Interface mutations in a minibinder against a TrmB domain-containing protein

The binder covers a largely hydrophobic surface formed by several strands, a helix near the C terminus and the adjoining loops. This surface belongs to a transcription regulator TrmB N-terminal domain-containing protein from Nitrososphaerota, and the sequence used may represent a single domain. All structures and binding effects described here are computed estimates that await experimental confirmation.

Target sequence: MESLQKMGSSDAEAPTMDIEKNLITELQRLDLTLNESRILVYLMTHGHSSASDISRYTGIQRTETYNYISGLLAKGIVFSTFDRPQKYYSMSLEEVVDCLLQSKRNALEAFESKKKEYMNMLDALVSNRVVKQEEKERYNVVMGENAINAKITRMLADAKEEAMILLTDRNMVNFYHAGITDQLMELTTKGVYVKLRTPCKNPDEYMSGHSDQVLCNVTKKAVPASFVLVDGREIIVILESQPVKKSEVCGFYTNNLALVSVFKFLFENVM

Starting binder, 81 residues: DISEDILFKILEVVPEFIILILENEDGDDEDLLDEIEIIIDDIRDFARRVKFDDKIKKKLKKPVYKLMKKYYKFIIKKRDD

The binder's first helix runs from the target's strand residues Val141 and Phe252 to the loop around Pro224. Its second helix lies along target Leu259, Val262 and Phe265. Each design is made from and compared with the reference, the best binder so far, which is initially the starting sequence. All mutations are in the binder.

Design 1 changes glutamate 35 to phenylalanine, isoleucine 39 to methionine and phenylalanine 46 to asparagine. Carrying these mutations, the binder is predicted to bind far worse than the reference, and it cannot be placed reliably on the target. In the reference, binder Glu35 and Ile39 meet target Phe265, while binder Phe46 covers target Tyr139 and Leu259. Replacing that ring with a small polar amide may be costly, but the three effects cannot be separated.

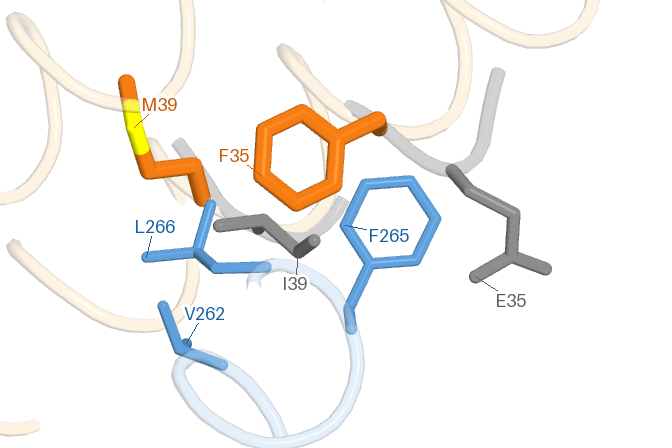
Isoleucine 39 to methionine and glutamate 35 to phenylalanine near target Val262, Phe265 and Leu266, with old side chains in gray, new ones in orange and target residues in blue. The close-ups each come from a single predicted structure, whose polar contacts are dashed; the discussion ignores those that don't recur across predictions.

Design 2 changes glutamate 16 to valine, glutamate 35 to proline and isoleucine 36 to valine. Predicted binding under these mutations is impaired, again with no dependable binding mode. The original residues touch target Pro224 (position 16) and Phe265 (positions 35 and 36). Proline lacks the backbone NH needed within a helix and could distort the second helix, although either valine may also contribute.

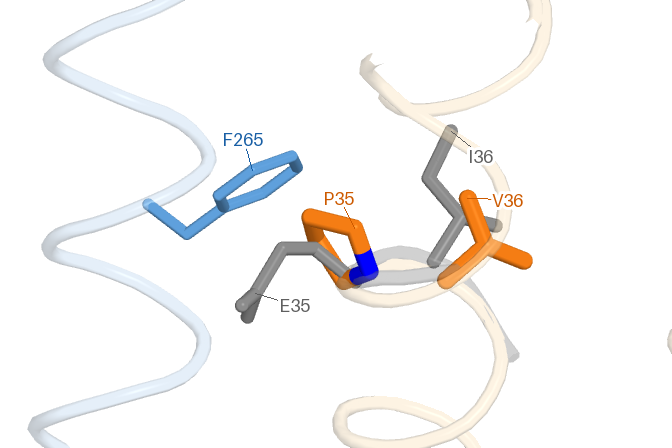
Glutamate 35 to proline and isoleucine 36 to valine beside target Phe265.

Design 3 changes aspartate 29 to tyrosine. Against the target, this variant is expected to perform on par with the reference. Neither side chain at this loop position makes a sustained contact with the target, which probably explains the tolerance. Binder Leu20 gains a contact with target Val223, but the mutation is not kept.

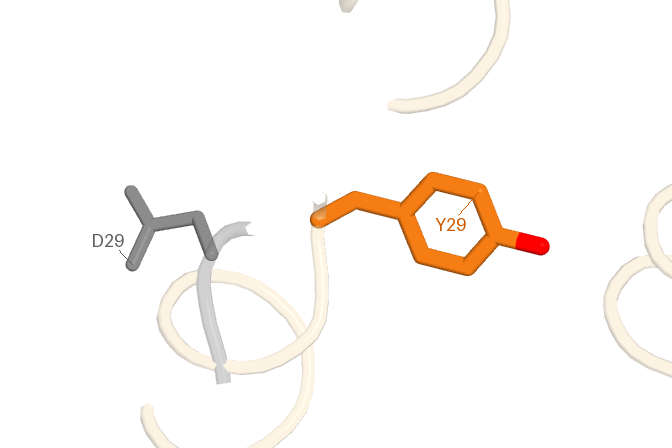
Aspartate 29 to tyrosine, with no target residue near enough to be drawn.

Design 4 changes lysine 9 to arginine, aspartate 42 to isoleucine and phenylalanine 46 to tryptophan. Its predicted affinity is far higher than that of the reference. Binder Arg9 retains the lysine's contact with target Leu239 and adds a hydrogen bond to the backbone of target Glu240. Binder Ile42 rests against target Ala258 and Val262, a nonpolar patch that the charged aspartate does not engage. Binder Trp46 still covers target Tyr139 and Leu259 and also hydrogen-bonds to Tyr139, which a phenylalanine side chain cannot do. Each change is plausibly helpful, though none is isolated. All three are carried forward in the new reference.

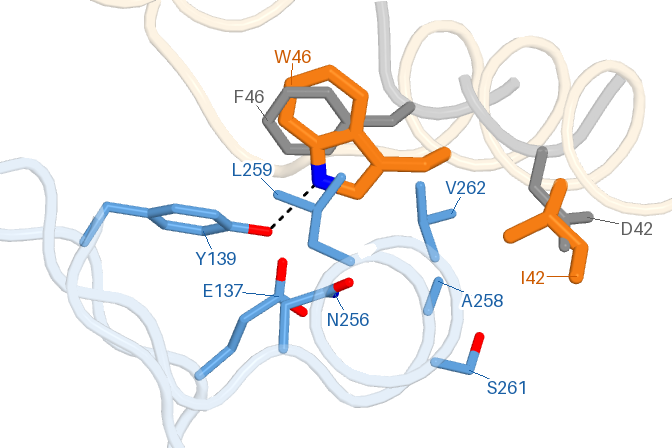
Phenylalanine 46 to tryptophan and aspartate 42 to isoleucine, with target residues including Tyr139, Ala258, Leu259 and Val262.

Design 5 changes leucine 7 to methionine. With this mutation, the binder is predicted to bind far worse than the reference. Binder Leu7 lies against target Phe252, whereas methionine makes no lasting target contact, and binder Ile10 also loses touch with target Phe263. Both side chains are hydrophobic, so the shape of leucine appears to matter in seating this end of the first helix.

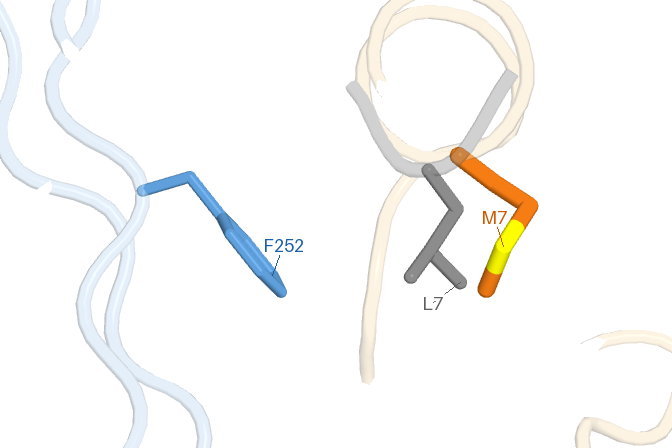
Leucine 7 to methionine beside target Phe252.

Design 6 changes glycine 27 to isoleucine, aspartate 41 to asparagine and lysine 58 to arginine. Modelled binding under these mutations is severely impaired. None of these positions engages the target before or after, so any effect is presumably indirect. Elsewhere some contacts form, while binder Leu7, Ile10 and Phe17 lose target Phe252, Phe263 and Val270, respectively. The loop may need glycine's backbone freedom, but this remains conjecture.

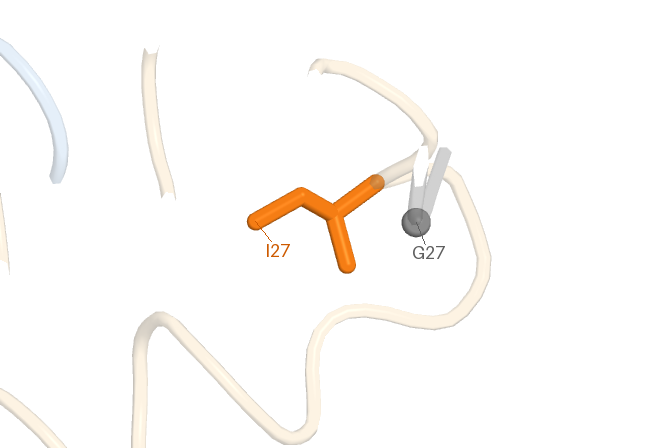
Glycine 27 to isoleucine, with the old binder superimposed on the new pose and no target residue within drawing range.

Design 7 changes arginine 9 to aspartate, valine 13 to phenylalanine and isoleucine 21 to serine. Against the target, the variant is expected to perform far worse than the reference, and its position is uncertain. Aspartate cannot donate a hydrogen bond as arginine does to the backbone of target Glu240. Phenylalanine may crowd target Ala225, and serine offers little of the nonpolar surface that isoleucine presents to target Leu266 and Asn269. Any of these could be responsible.

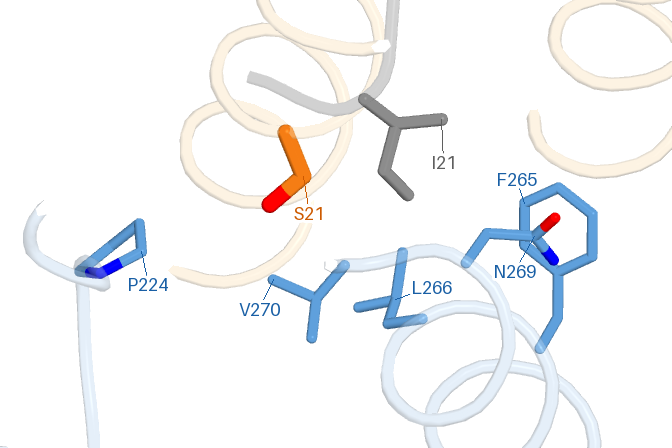
Isoleucine 21 to serine, with the variant overlaid on the earlier design's pose near target Pro224, Phe265, Leu266, Asn269 and Val270.

Design 8 changes phenylalanine 52 to methionine. Its computed affinity is lower than that of the reference. Both side chains reach target Tyr139 from a binder loop, so no lost contact accounts for the decline. A flat, rigid ring may simply suit the tyrosine better than a flexible chain does.

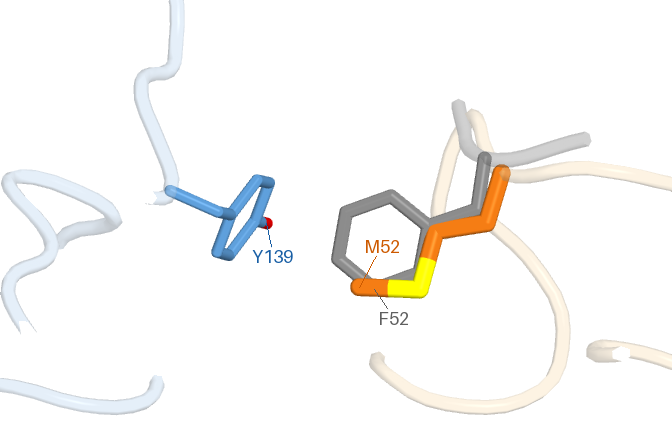
Phenylalanine 52 to methionine next to target Tyr139.

Design 9 changes glutamate 16 to isoleucine, phenylalanine 17 to asparagine and asparagine 24 to glutamine. Carrying this set, the binder is predicted to bind far worse than the reference, with no reliable placement. Binder Phe17 normally occupies a hydrophobic pocket lined by target Leu166, Pro224, Ala225, Phe227, Leu266 and Val270, which asparagine would fill poorly. This is a likely cause, although the mutations may also disturb binder Glu16's contact with target Pro224 and binder Asn24's hydrogen bond to the backbone of target Met271.

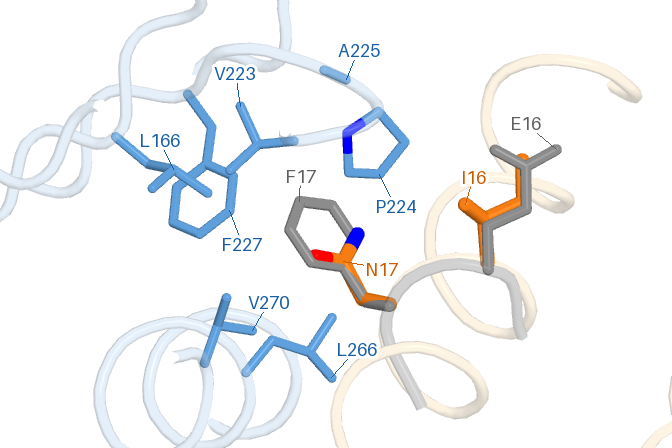
Phenylalanine 17 to asparagine and glutamate 16 to isoleucine, with target residues including Leu166, Pro224, Phe227 and Leu266.

Design 10 changes isoleucine 36 to phenylalanine. Predicted binding under this mutation is greatly impaired. The ring still meets target Phe265, but contacts shift elsewhere. Binder Val13 and Val14 gain target Phe263 and Leu266, while binder Leu7, Ile10 and Phe52 lose target Phe252, Phe263 and Tyr139, respectively. The added bulk seems to alter how the binder sits on the surface.

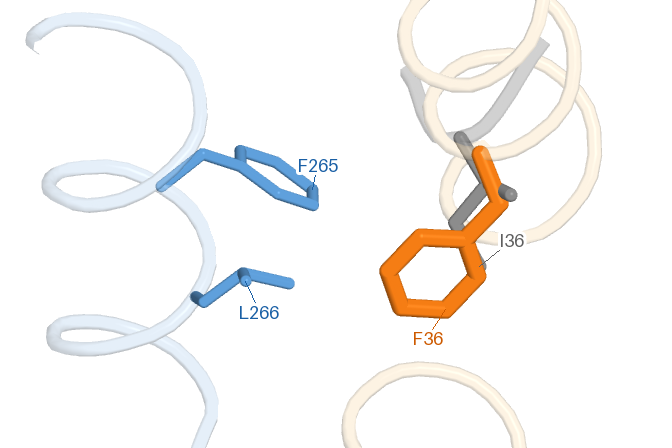
Isoleucine 36 to phenylalanine near target Phe265 and Leu266.

Design 11 changes isoleucine 10 to valine. Against the target, this variant is expected to perform better than the reference. Valine touches the same target residues as isoleucine, namely Val237, Leu239, Phe252 and Phe263, so the contacts alone do not explain the gain. Being one methylene smaller, it may fit this hydrophobic cluster with less strain. The mutation is kept, and design 11 becomes the reference.

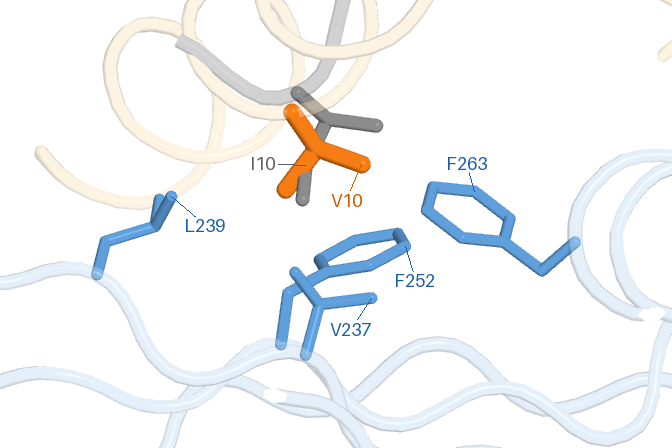
Isoleucine 10 to valine among target Val237, Leu239, Phe252 and Phe263.

Design 12 changes isoleucine 6 to glutamine. Its predicted affinity is lower than that of the reference. Glutamine still reaches target Val141 and Cys250 but gives up the isoleucine's contact with target Phe252. A polar amide is probably a poor match for this nonpolar strand surface.

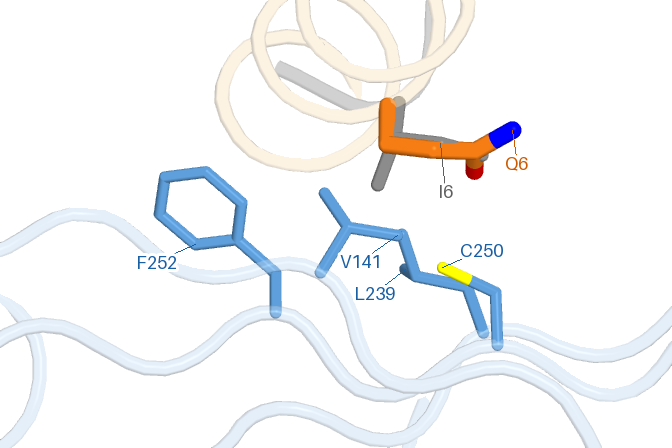
Isoleucine 6 to glutamine near target Val141, Leu239, Cys250 and Phe252.

Design 13 changes leucine 7 to phenylalanine, leucine 11 to isoleucine and leucine 20 to methionine. With these mutations, the binder is predicted to bind far worse than the reference. Binder Phe7 does not hold target Phe252, binder Met20 trades target Lys221 and Val223 for Val270, and position 11 stays out of contact. Binder Val10 also loses target Val237 and Leu239. A new salt bridge between binder Arg49 and target Glu137 apparently cannot offset the rearrangement.

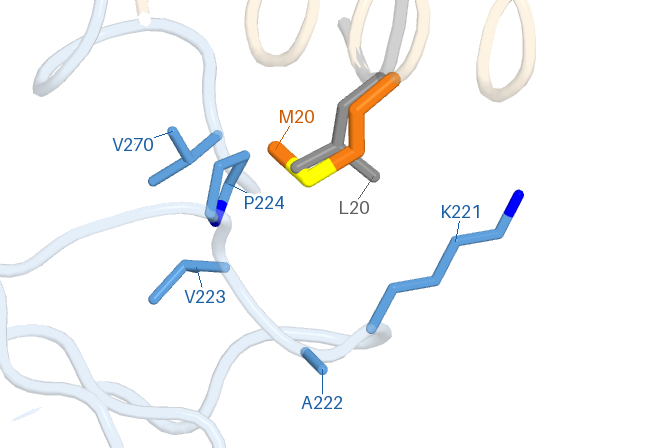
Leucine 20 to methionine, with target residues including Lys221, Val223 and Val270.

Design 14 changes isoleucine 6 to valine, phenylalanine 17 to tyrosine and isoleucine 39 to leucine. Modelled binding under these mutations is preserved. Binder Val6 and Leu39 keep their predecessors' target partners, and binder Tyr17 stays in the pocket while hydrogen-bonding to the backbone of target Ala225. Lost contacts, including binder Leu32 with target Phe265 and binder Ile42 with target Val262, may cancel any benefit. The reference is unchanged.

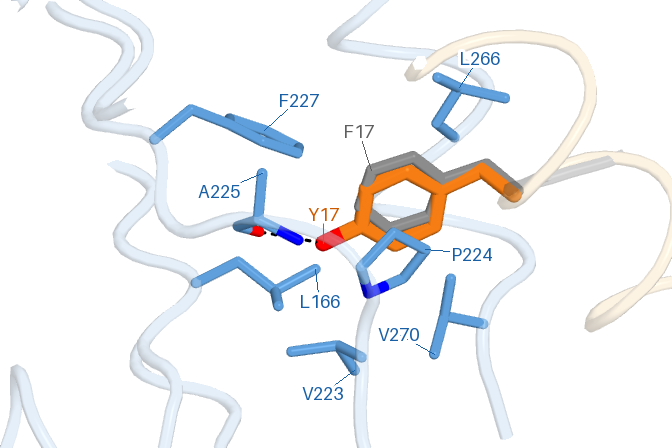
Phenylalanine 17 to tyrosine, with target residues including Leu166, Ala225, Phe227 and Leu266.

Design 15 changes leucine 7 to valine, phenylalanine 17 to tyrosine and tryptophan 46 to tyrosine. Against the target, the variant is expected to perform far worse than the reference. Binder Tyr17 behaves as in design 14, which points toward the other two mutations. The shorter binder Val7 only grazes target Phe252. Binder Tyr46 keeps target Leu259 but loses Ala258 and Tyr139, including the tryptophan's hydrogen bond.

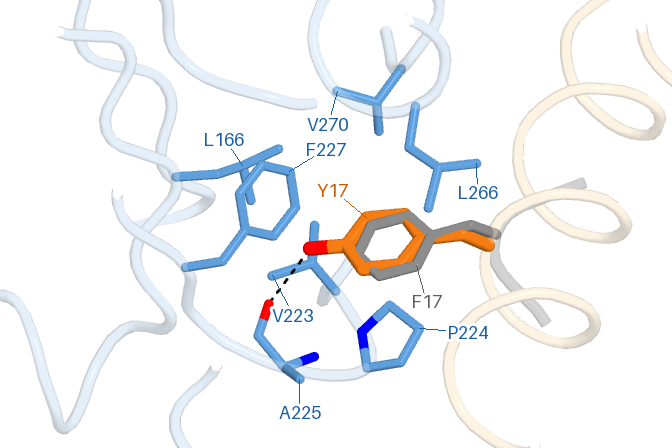
Phenylalanine 17 to tyrosine amid target Val223, Pro224, Ala225, Phe227 and Val270.

Design 16 changes isoleucine 2 to valine, leucine 7 to phenylalanine and leucine 32 to glutamine. Its computed affinity is far lower than that of the reference. Position 2 loses a marginal contact with target Met143, and binder Gln32 exchanges nonpolar contact with target Phe265 for a hydrogen bond to target Asn269. Here binder Phe7 does touch target Phe252, so that contact alone is not sufficient, although the cause of the decline is not isolated.

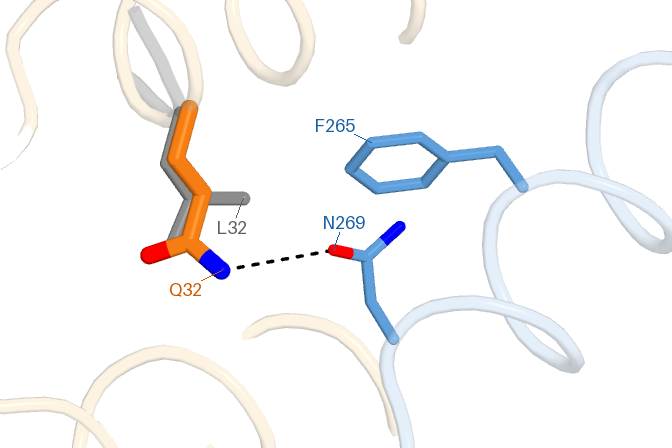
Leucine 32 to glutamine near target Phe265 and Asn269.

Design 17 changes isoleucine 6 to methionine, glutamate 16 to alanine and isoleucine 21 to alanine. Carrying these mutations, the binder is predicted to bind far worse than the reference. Binder Ala16 still touches target Pro224, but binder Ala21 no longer reaches target Leu266. Binder Met6 extends to target Leu239, while binder Val10 loses that residue and Val237, and binder Val14 loses target Phe263. Crowding at position 6 and a gap at position 21 are both plausible explanations.

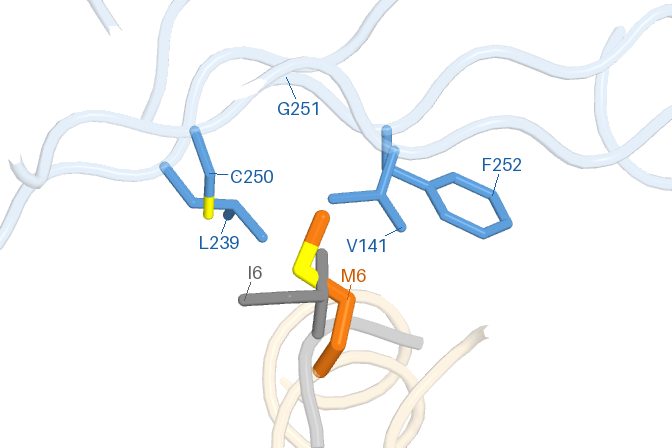
Isoleucine 6 to methionine near target Val141, Leu239, Cys250 and Phe252.

The best binder overall is design 11, which combines lysine 9 to arginine, isoleucine 10 to valine, aspartate 42 to isoleucine and phenylalanine 46 to tryptophan. It is predicted to bind far better than the starting binder, and its interface is modelled with confidence.

Best binder sequence: DISEDILFRVLEVVPEFIILILENEDGDDEDLLDEIEIIIDIIRDWARRVKFDDKIKKKLKKPVYKLMKKYYKFIIKKRDD

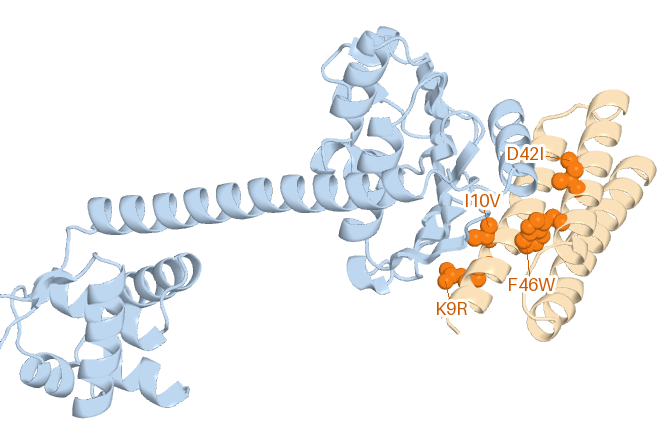
The whole final complex, with the target in pale blue, the binder in pale orange and side chains that differ from the start as orange spheres.

On the binder's first helix, the predictions favor closely fitted hydrophobic side chains: isoleucine or valine at position 6, leucine at 7 and valine at 10, all around target Phe252. Position 17 suits phenylalanine, with tyrosine tolerated, in the pocket by target Phe227, and position 21 suits isoleucine against target Leu266. On the second helix, they favor aliphatic residues at 32, 36, 39 and 42 along target Ala258, Val262 and Phe265. Tryptophan at 46 and phenylalanine at loop position 52 cover target Tyr139, and arginine at 9 supplies a hydrogen bond to the target backbone. Support for positions 9, 17, 21, 32, 39, 42 and 46 comes only from combined mutations.

The predictions disfavor replacing binder Leu7, adding aromatic bulk at 36, placing a polar residue at 6 and substituting methionine at 52. Less directly, they argue against small or polar residues at 17 and 21, proline within the second helix, and assuming that positions outside the interface can be changed freely.